# Nanobody substitutions against MoaD

The target is the molybdopterin biosynthesis protein MoaD from the Azotobacter group.

Target sequence: MPTLFVPAPFRKSVEDLSRLEVGAGSVSALLREVDTRYPGFNAQLHGPDGSVKKYIRIFVNGKDIKALDGMETALDTRDEVFIVSAMAGG

Starting nanobody, numbered sequentially along the chain: EVQLLESGGGLVQPGGSLRLSCAASGRSISSYLMAWFRQAPGKERELVSEIRTDGSTDYADSVKGRFTISRDNSKNTLYLQMNSLKPEDTAVYYCNALRVRPGSPHQYWGQGTLVTVSS

Backbone model:
Amino acid sequence: MPTLFVPAPFRKSVEDLSRLEVGAGSVSALLREVDTRYPGFNAQLHGPDGSVKKYIRIFVNGKDIKALDGMETALDTRDEVFIVSAMAGG
Amino acid sequence: EVQLLESGGGLVQPGGSLRLSCAASGRSISSYLMAWFRQAPGKERELVSEIRTDGSTDYADSVKGRFTISRDNSKNTLYLQMNSLKPEDTAVYYCNALRVRPGSPHQYWGQGTLVTVSS
């Protein structure tokens, strides 16, 4: 399963875990599954207009998803997904 | 450890230009994803531009065509050339260095430099 690395500001919503194994085929599917497991998680990533907050960056295996296929970036079993926040905690 | 120090901010009229510098020490910036962020009063910090280790760049839509990110690895310095400045560009500008790795991502911030565009 892909591994999601959670930045410190968001860990409270996922039982203080810094990483989660999440079965998903894309970044968008991964985030949806985490929100299903931990309701309210996606609300922290999105602004009132439903778009991802401007200080949030998402990486797959160290590459920004903006340089890949964005939210539809495909994930393999050993992929590492990082959420990085420009707010405190990184 | 990486230490980052921004300079070049100031007061400028609309339509003017500024060049921001971010001097890095401790480690070479060539191995980091380098970025400029900005934060206006009462607003969330936002990504302005980034330059990846391979030299490719990206820009927020609000600054495309006006701002240019660059770096000089021999001087260990990141730059932001800001042209056609608007009052909306008024903010504290922060240099950011990021290296993503499992466990403990290495993210470093400068203290910021204030840019004021008078209307």

Every structure and binding effect described here is a computational prediction, not a measurement.

## Design 1

Problem: If we make Leu98Asp in the starting nanobody, our first parent, do we lose affinity?

Solution: Yes, predicted affinity falls sharply. Leu98, in CDR3, rests against Phe59 and Val84 on the target's strands. With aspartate, the nanobody has no reliable placement. The likely cause is that a short, charged side chain gives up water without supplying leucine's hydrophobic contact. The parent stays.

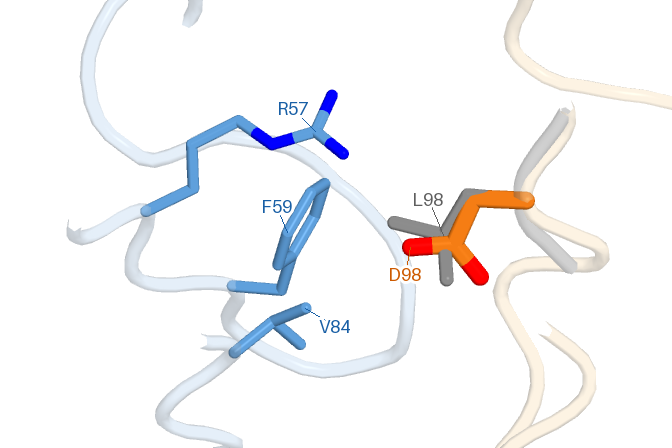
Leu98Asp is overlaid on the parent's pose near target Arg57, Phe59 and Val84, with the old side chain gray, the new one orange and target residues blue. Each close-up shows one of several predicted models, with close polar atoms joined by dashes; the text counts only contacts that most of the models share.

## Design 2

Problem: Briefly, what do Leu33Arg and Leu98Tyr together do to binding?

Solution: They greatly impair predicted binding. Leu33 in CDR1 and Leu98 both touch target Phe59, and the variant has no well-defined pose. Arginine brings charge to a nonpolar contact, while tyrosine brings a broad, rigid ring. Either could be responsible, and neither is carried forward.

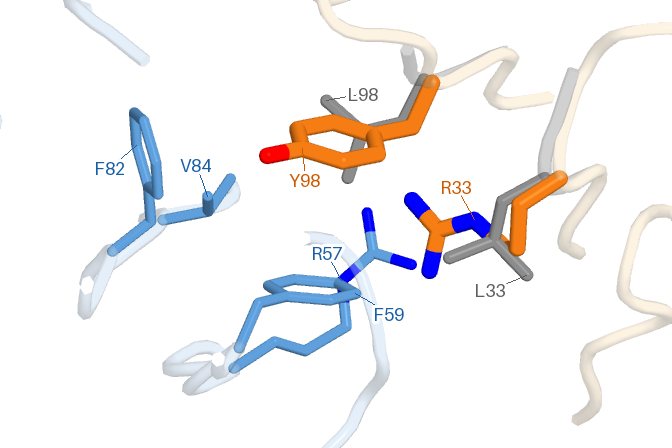
Leu33Arg and Leu98Tyr are overlaid on the parent's pose near target Arg57, Phe59, Phe82 and Val84.

## Design 3

Problem: Is Leu33Met good or bad for binding?

Solution: Neither, as predicted binding is about the same. Methionine lies against target Phe59 just as leucine does. Both are nonpolar and similar in size, which probably makes them interchangeable here. The parent keeps leucine.

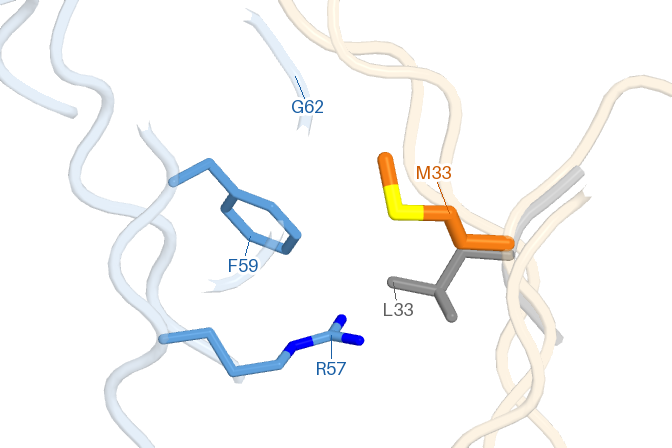
Leu33Met is shown with target Arg57, Phe59 and Gly62.

## Design 4

Problem: Can you say whether Leu98Glu raises binding?

Solution: It doesn't; it lowers predicted binding greatly. Leucine's packing against target Phe59 and Val84 gives way to an uncertain pose. Glutamate reaches farther than aspartate, yet neither acid benefits from the nearby target Arg57 enough to replace leucine. This suggests that the site needs a nonpolar side chain, and Leu98 stays.

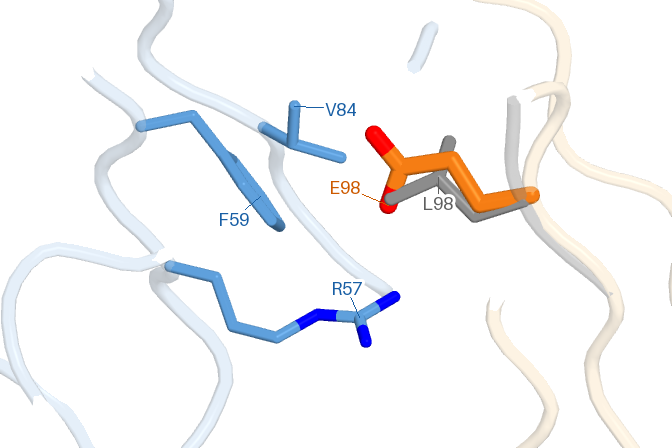
Leu98Glu is overlaid on the parent's pose near target Arg57, Phe59 and Val84.

## Design 5

Problem: What is the expected binding outcome of Asp58Arg with Gly103Asn?

Solution: Probably diminished binding. In the parent, Asp58 in CDR2 only grazes target Lys66, and Gly103 in CDR3 only grazes target Phe5. The variant cannot be placed with confidence. Arginine may repel the lysine, or asparagine may restrict a loop that relies on glycine, but the pair does not separate these possibilities. Both are dropped.

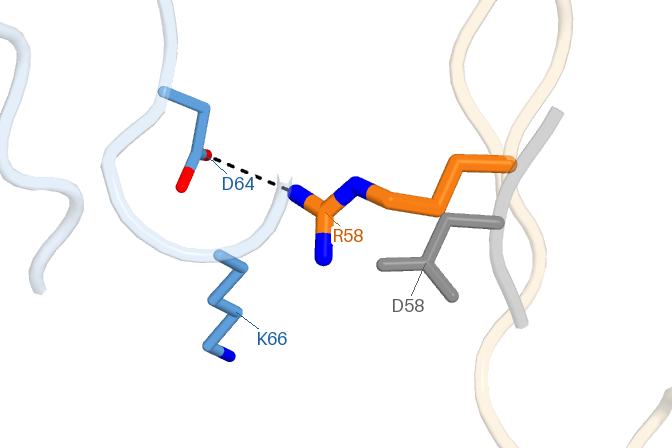
Asp58Arg is shown with target Asp64 and Lys66.

## Design 6

Problem: If we make Val100Tyr, do we lose affinity?

Solution: Yes, predicted affinity falls steeply. Val100 in CDR3 nestles against target Phe59, Gly62 and Phe82, whereas the tyrosine variant finds no dependable pose. An aromatic ring might seem a good partner for two phenylalanines, but the space beside the Gly62 loop probably suits only a compact residue. The parent is unchanged.

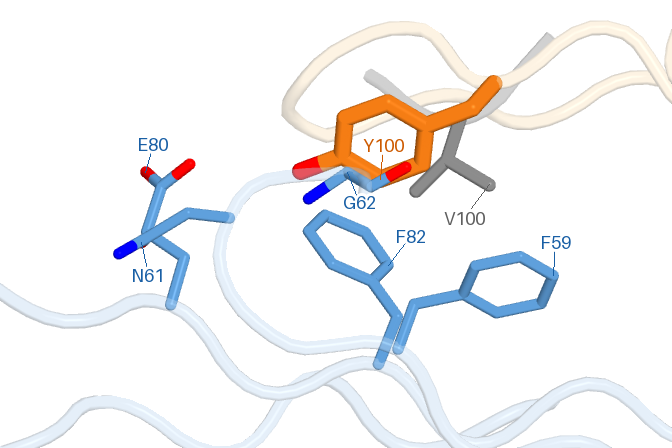
Val100Tyr is shown with target Phe59, Asn61, Gly62, Glu80 and Phe82.

## Design 7

Problem: Briefly, how does Arg101Ala affect binding?

Solution: It has essentially no predicted effect. This CDR3 residue makes only marginal contact with target Phe82, as either arginine or alanine. The long, charged side chain apparently contributes little to the interface. The parent retains Arg101.

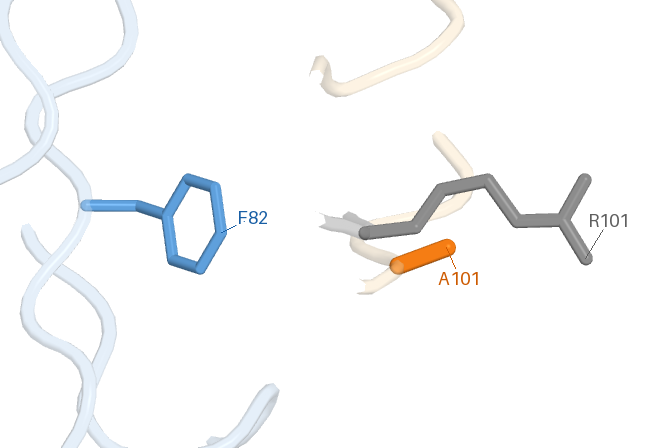
Arg101Ala is shown with target Phe82.

## Design 8

Problem: Are Gly103Met and Gln107Ile together good or bad for binding?

Solution: Very bad, according to the prediction. In the parent, Gly103 skims target Phe5, and Gln107 in CDR3 hydrogen bonds to the backbone of target Ser85. The variant has no convincing pose. Isoleucine's side chain cannot form that bond, and methionine removes glycine's backbone freedom, so either change may contribute. Neither is kept.

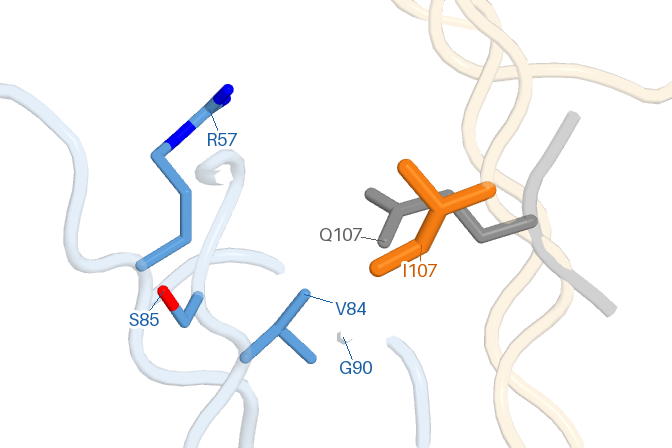
Gln107Ile is shown with target Arg57, Val84, Ser85 and Gly90.

## Design 9

Problem: Can you say whether Val100Pro with Pro105Met raises binding?

Solution: It does, and the predicted gain is large. Of valine's three target partners, Phe59, Gly62 and Phe82, Pro100 keeps only Gly62. Meanwhile Met105 reaches both Phe59 and Phe82, where Pro105 meets only Phe82.

Flexible methionine plausibly covers the aromatic patch better, while proline may steady CDR3 at its new position. The credit belongs to the pair, since neither is tested alone. This design becomes the parent.

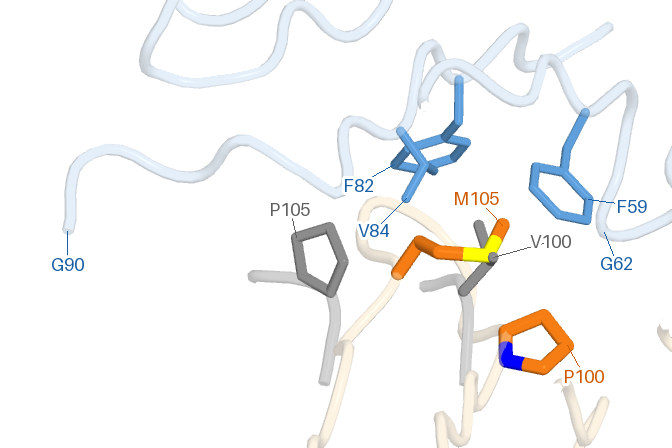
Val100Pro and Pro105Met are shown with target Phe59, Gly62, Phe82, Val84 and Gly90.

## Design 10

Problem: What is the expected binding outcome of Leu98Tyr on its own in this parent?

Solution: Probably much weaker binding. Leu98 now lies against target Arg57 and Phe59, but tyrosine keeps only Phe59. The nanobody's Met105 also loses its contact with Phe59, suggesting that the larger ring disturbs its neighbor. Taken with the two acids, this implies that shape matters here as well as hydrophobicity. Leucine stays.

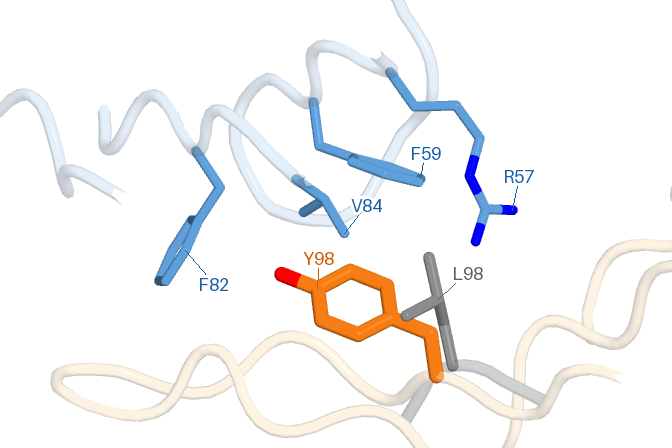
Leu98Tyr is shown with target Arg57, Phe59, Phe82 and Val84.

## Design 11

Problem: If we make Gln107Arg, do we lose affinity?

Solution: Yes, predicted affinity drops a long way. In this parent, Gln107 hydrogen bonds to both target Arg57 and the backbone of target Ser85. With arginine, the pose becomes uncertain. Glutamine's neutral amide can both donate and accept hydrogen bonds, whereas arginine is a longer donor whose charge may repel the target's Arg57. Glutamine is retained.

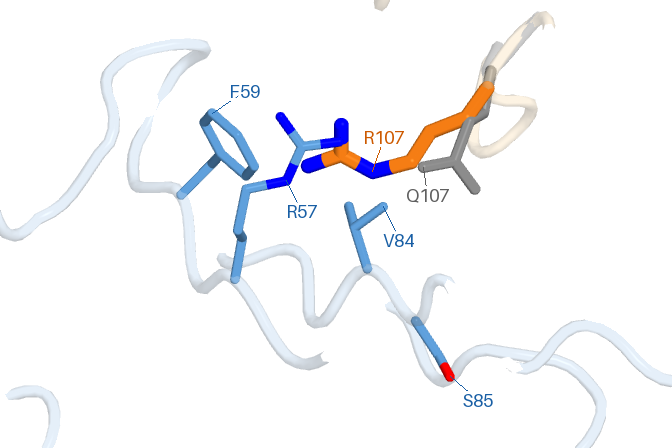
Gln107Arg is overlaid on the parent's pose near target Arg57, Phe59, Val84 and Ser85.

## Design 12

Problem: Briefly, what do Met105Ile and Gln107Lys together do to binding?

Solution: They severely impair predicted binding. The parent's Met105 spans target Phe59 and Phe82, and its Gln107 bonds to target Arg57 and Ser85. No trustworthy pose remains after the substitutions. Lysine may pose the same charge problem as arginine, and branched isoleucine may lack methionine's reach, but their separate effects are unknown. Both are discarded.

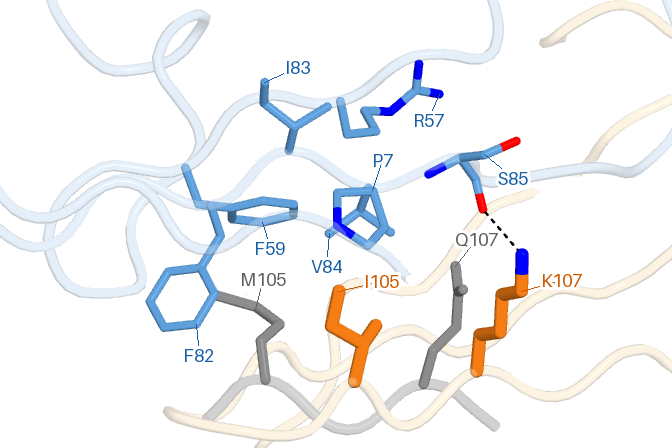
Met105Ile and Gln107Lys are shown with target Pro7, Arg57, Phe59, Phe82, Ile83, Val84 and Ser85.

## Design 13

Problem: Is Ser104Ile good or bad for binding?

Solution: Good, as predicted binding improves. This CDR3 position only brushes target Phe82 before and after the change, so the contacts do not explain the gain. Isoleucine branches close to the backbone and might favor a useful loop shape, though that is conjecture. This design becomes the parent.

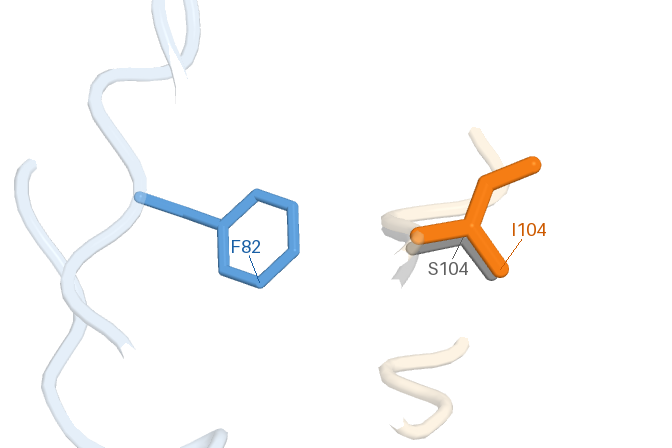
Ser104Ile is shown with target Phe82.

## Design 14

Problem: Can you say whether Ala35Leu with Glu50Ala raises binding?

Solution: It doesn't; predicted binding is far weaker. Ala35 in CDR1 hardly reaches target Arg57. Glu50 in CDR2 forms salt bridges with target Arg57 and Lys66, despite lying near the like-charged target Asp64. The variant has no secure pose. Removing the salt bridges is a plausible cause, but so is crowding by leucine. The parent stays.

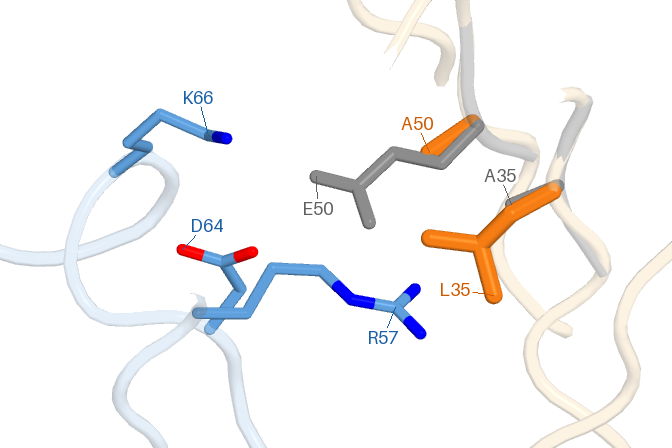
Ala35Leu and Glu50Ala are overlaid on the parent's pose near target Arg57, Asp64 and Lys66.

## Design 15

Problem: What is the expected binding outcome of Gly103Ser?

Solution: Probably greatly diminished binding. In this parent, the backbone of Gly103 hydrogen bonds to target Glu80. Serine loses that bond and makes only glancing contact with target Phe82. Elsewhere, the nanobody's Gln107 gains contact with target Val84, but its Arg45 and Leu98 lose target Ala86 and Arg57, respectively.

The loop may need a backbone shape that glycine adopts most easily, which would also fit the paired designs containing Asn103 and Met103. Glycine is kept.

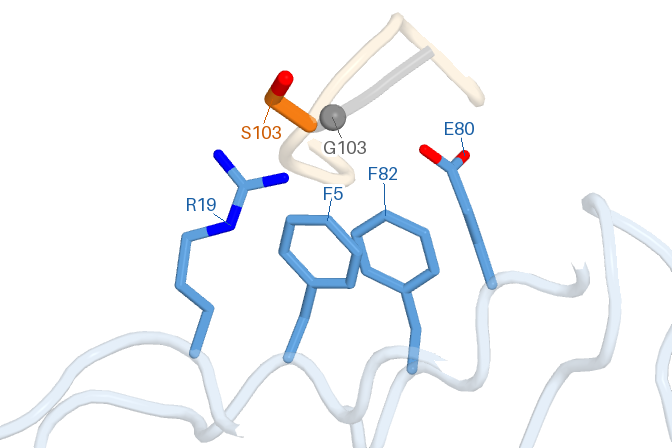
Gly103Ser is shown with target Phe5, Arg19, Glu80 and Phe82.

## Design 16

Problem: If we make Ile104Trp, do we lose affinity?

Solution: Yes, the predicted loss is large. Tryptophan, like isoleucine, scarcely touches target Phe82, so the contacts again offer no explanation. The comparison does suggest that the earlier gain over serine is not simply a matter of adding nonpolar bulk. Ile104 stays.

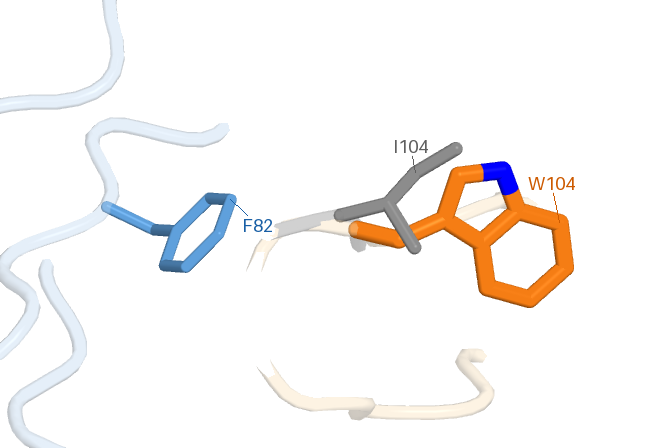
Ile104Trp is shown with target Phe82.

## Design 17

Problem: Briefly, how does Leu33Ile affect binding?

Solution: It improves predicted binding. Isoleucine preserves the contact with target Phe59. Elsewhere, the nanobody's Glu50 now lies against target Asp64, and its Gln107 loses the hydrogen bond to target Arg57. Neither shift obviously explains a gain. Since methionine makes little difference here in the starting design, isoleucine's branching may give a subtly better fit. This design becomes the parent.

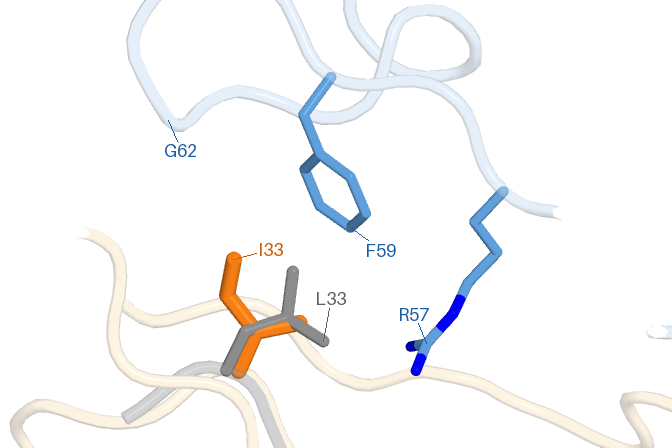
Leu33Ile is shown with target Arg57, Phe59 and Gly62.

## Design 18

Problem: Is Asn96Gly good or bad for binding?

Solution: Bad, with a large predicted loss. Asn96, at the base of CDR3, hydrogen bonds to target Arg57, while glycine makes no lasting target contact. The nanobody's Phe37, Glu50 and Arg52 also lose their packing against target Arg57, Asp64 and Ala67, respectively. Its Arg45 gains a hydrogen bond to the backbone of target Ala86 and contact with target Met87, which does not compensate. Asparagine probably helps hold Arg57 in place, and it is retained.

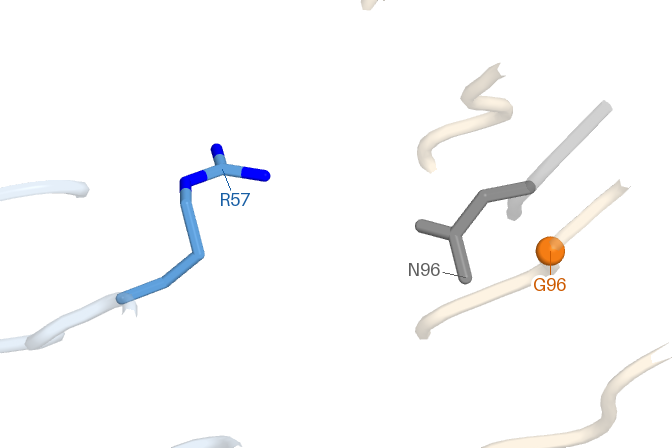
Asn96Gly is shown with target Arg57.

## The final nanobody

Design 17 is the best overall, carrying Leu33Ile, Val100Pro, Ser104Ile and Pro105Met. It is predicted to bind far better than the starting nanobody, and its interface is modelled with confidence.

Final sequence: EVQLLESGGGLVQPGGSLRLSCAASGRSISSYIMAWFRQAPGKERELVSEIRTDGSTDYADSVKGRFTISRDNSKNTLYLQMNSLKPEDTAVYYCNALRPRPGIMHQYWGQGTLVTVSS

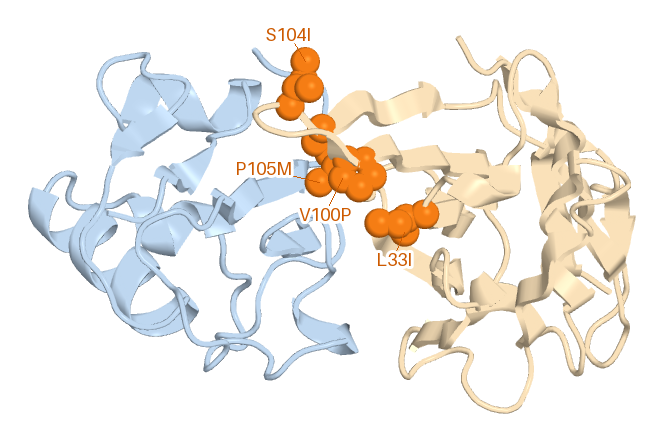
The final complex is shown with the target pale blue, the nanobody pale orange and the side chains that differ from the start as orange spheres.

## What the predictions favor against MoaD

The predictions favor closely fitted aliphatic side chains over the target's Phe59, Phe82 and Val84. The nanobody supplies Ile33, Leu98 and Met105, with compact Pro100 against target Gly62. Acids at 98 and tyrosine at 98 or 100 are best avoided.

Target Arg57 is the polar center, favoring a hydrogen bond from the nanobody's Asn96 and probably the salt bridge from its Glu50. Nearby, neutral Gln107 bonds to the backbone of target Ser85, and a positive charge at 107 is disfavored.

The nanobody's framework extends the interface, with Phe37, Arg45 and Trp109 against target Ala86, Glu44 against target Tyr55, and Glu46 and Leu47 bonding to target Lys54. These positions are not varied, so their preferences remain unknown.

At the tip of CDR3, Arg101 appears dispensable, but its neighbors are selective. The predictions favor isoleucine over serine or tryptophan at 104, and they favor keeping glycine at 103, where the backbone bonds to target Glu80.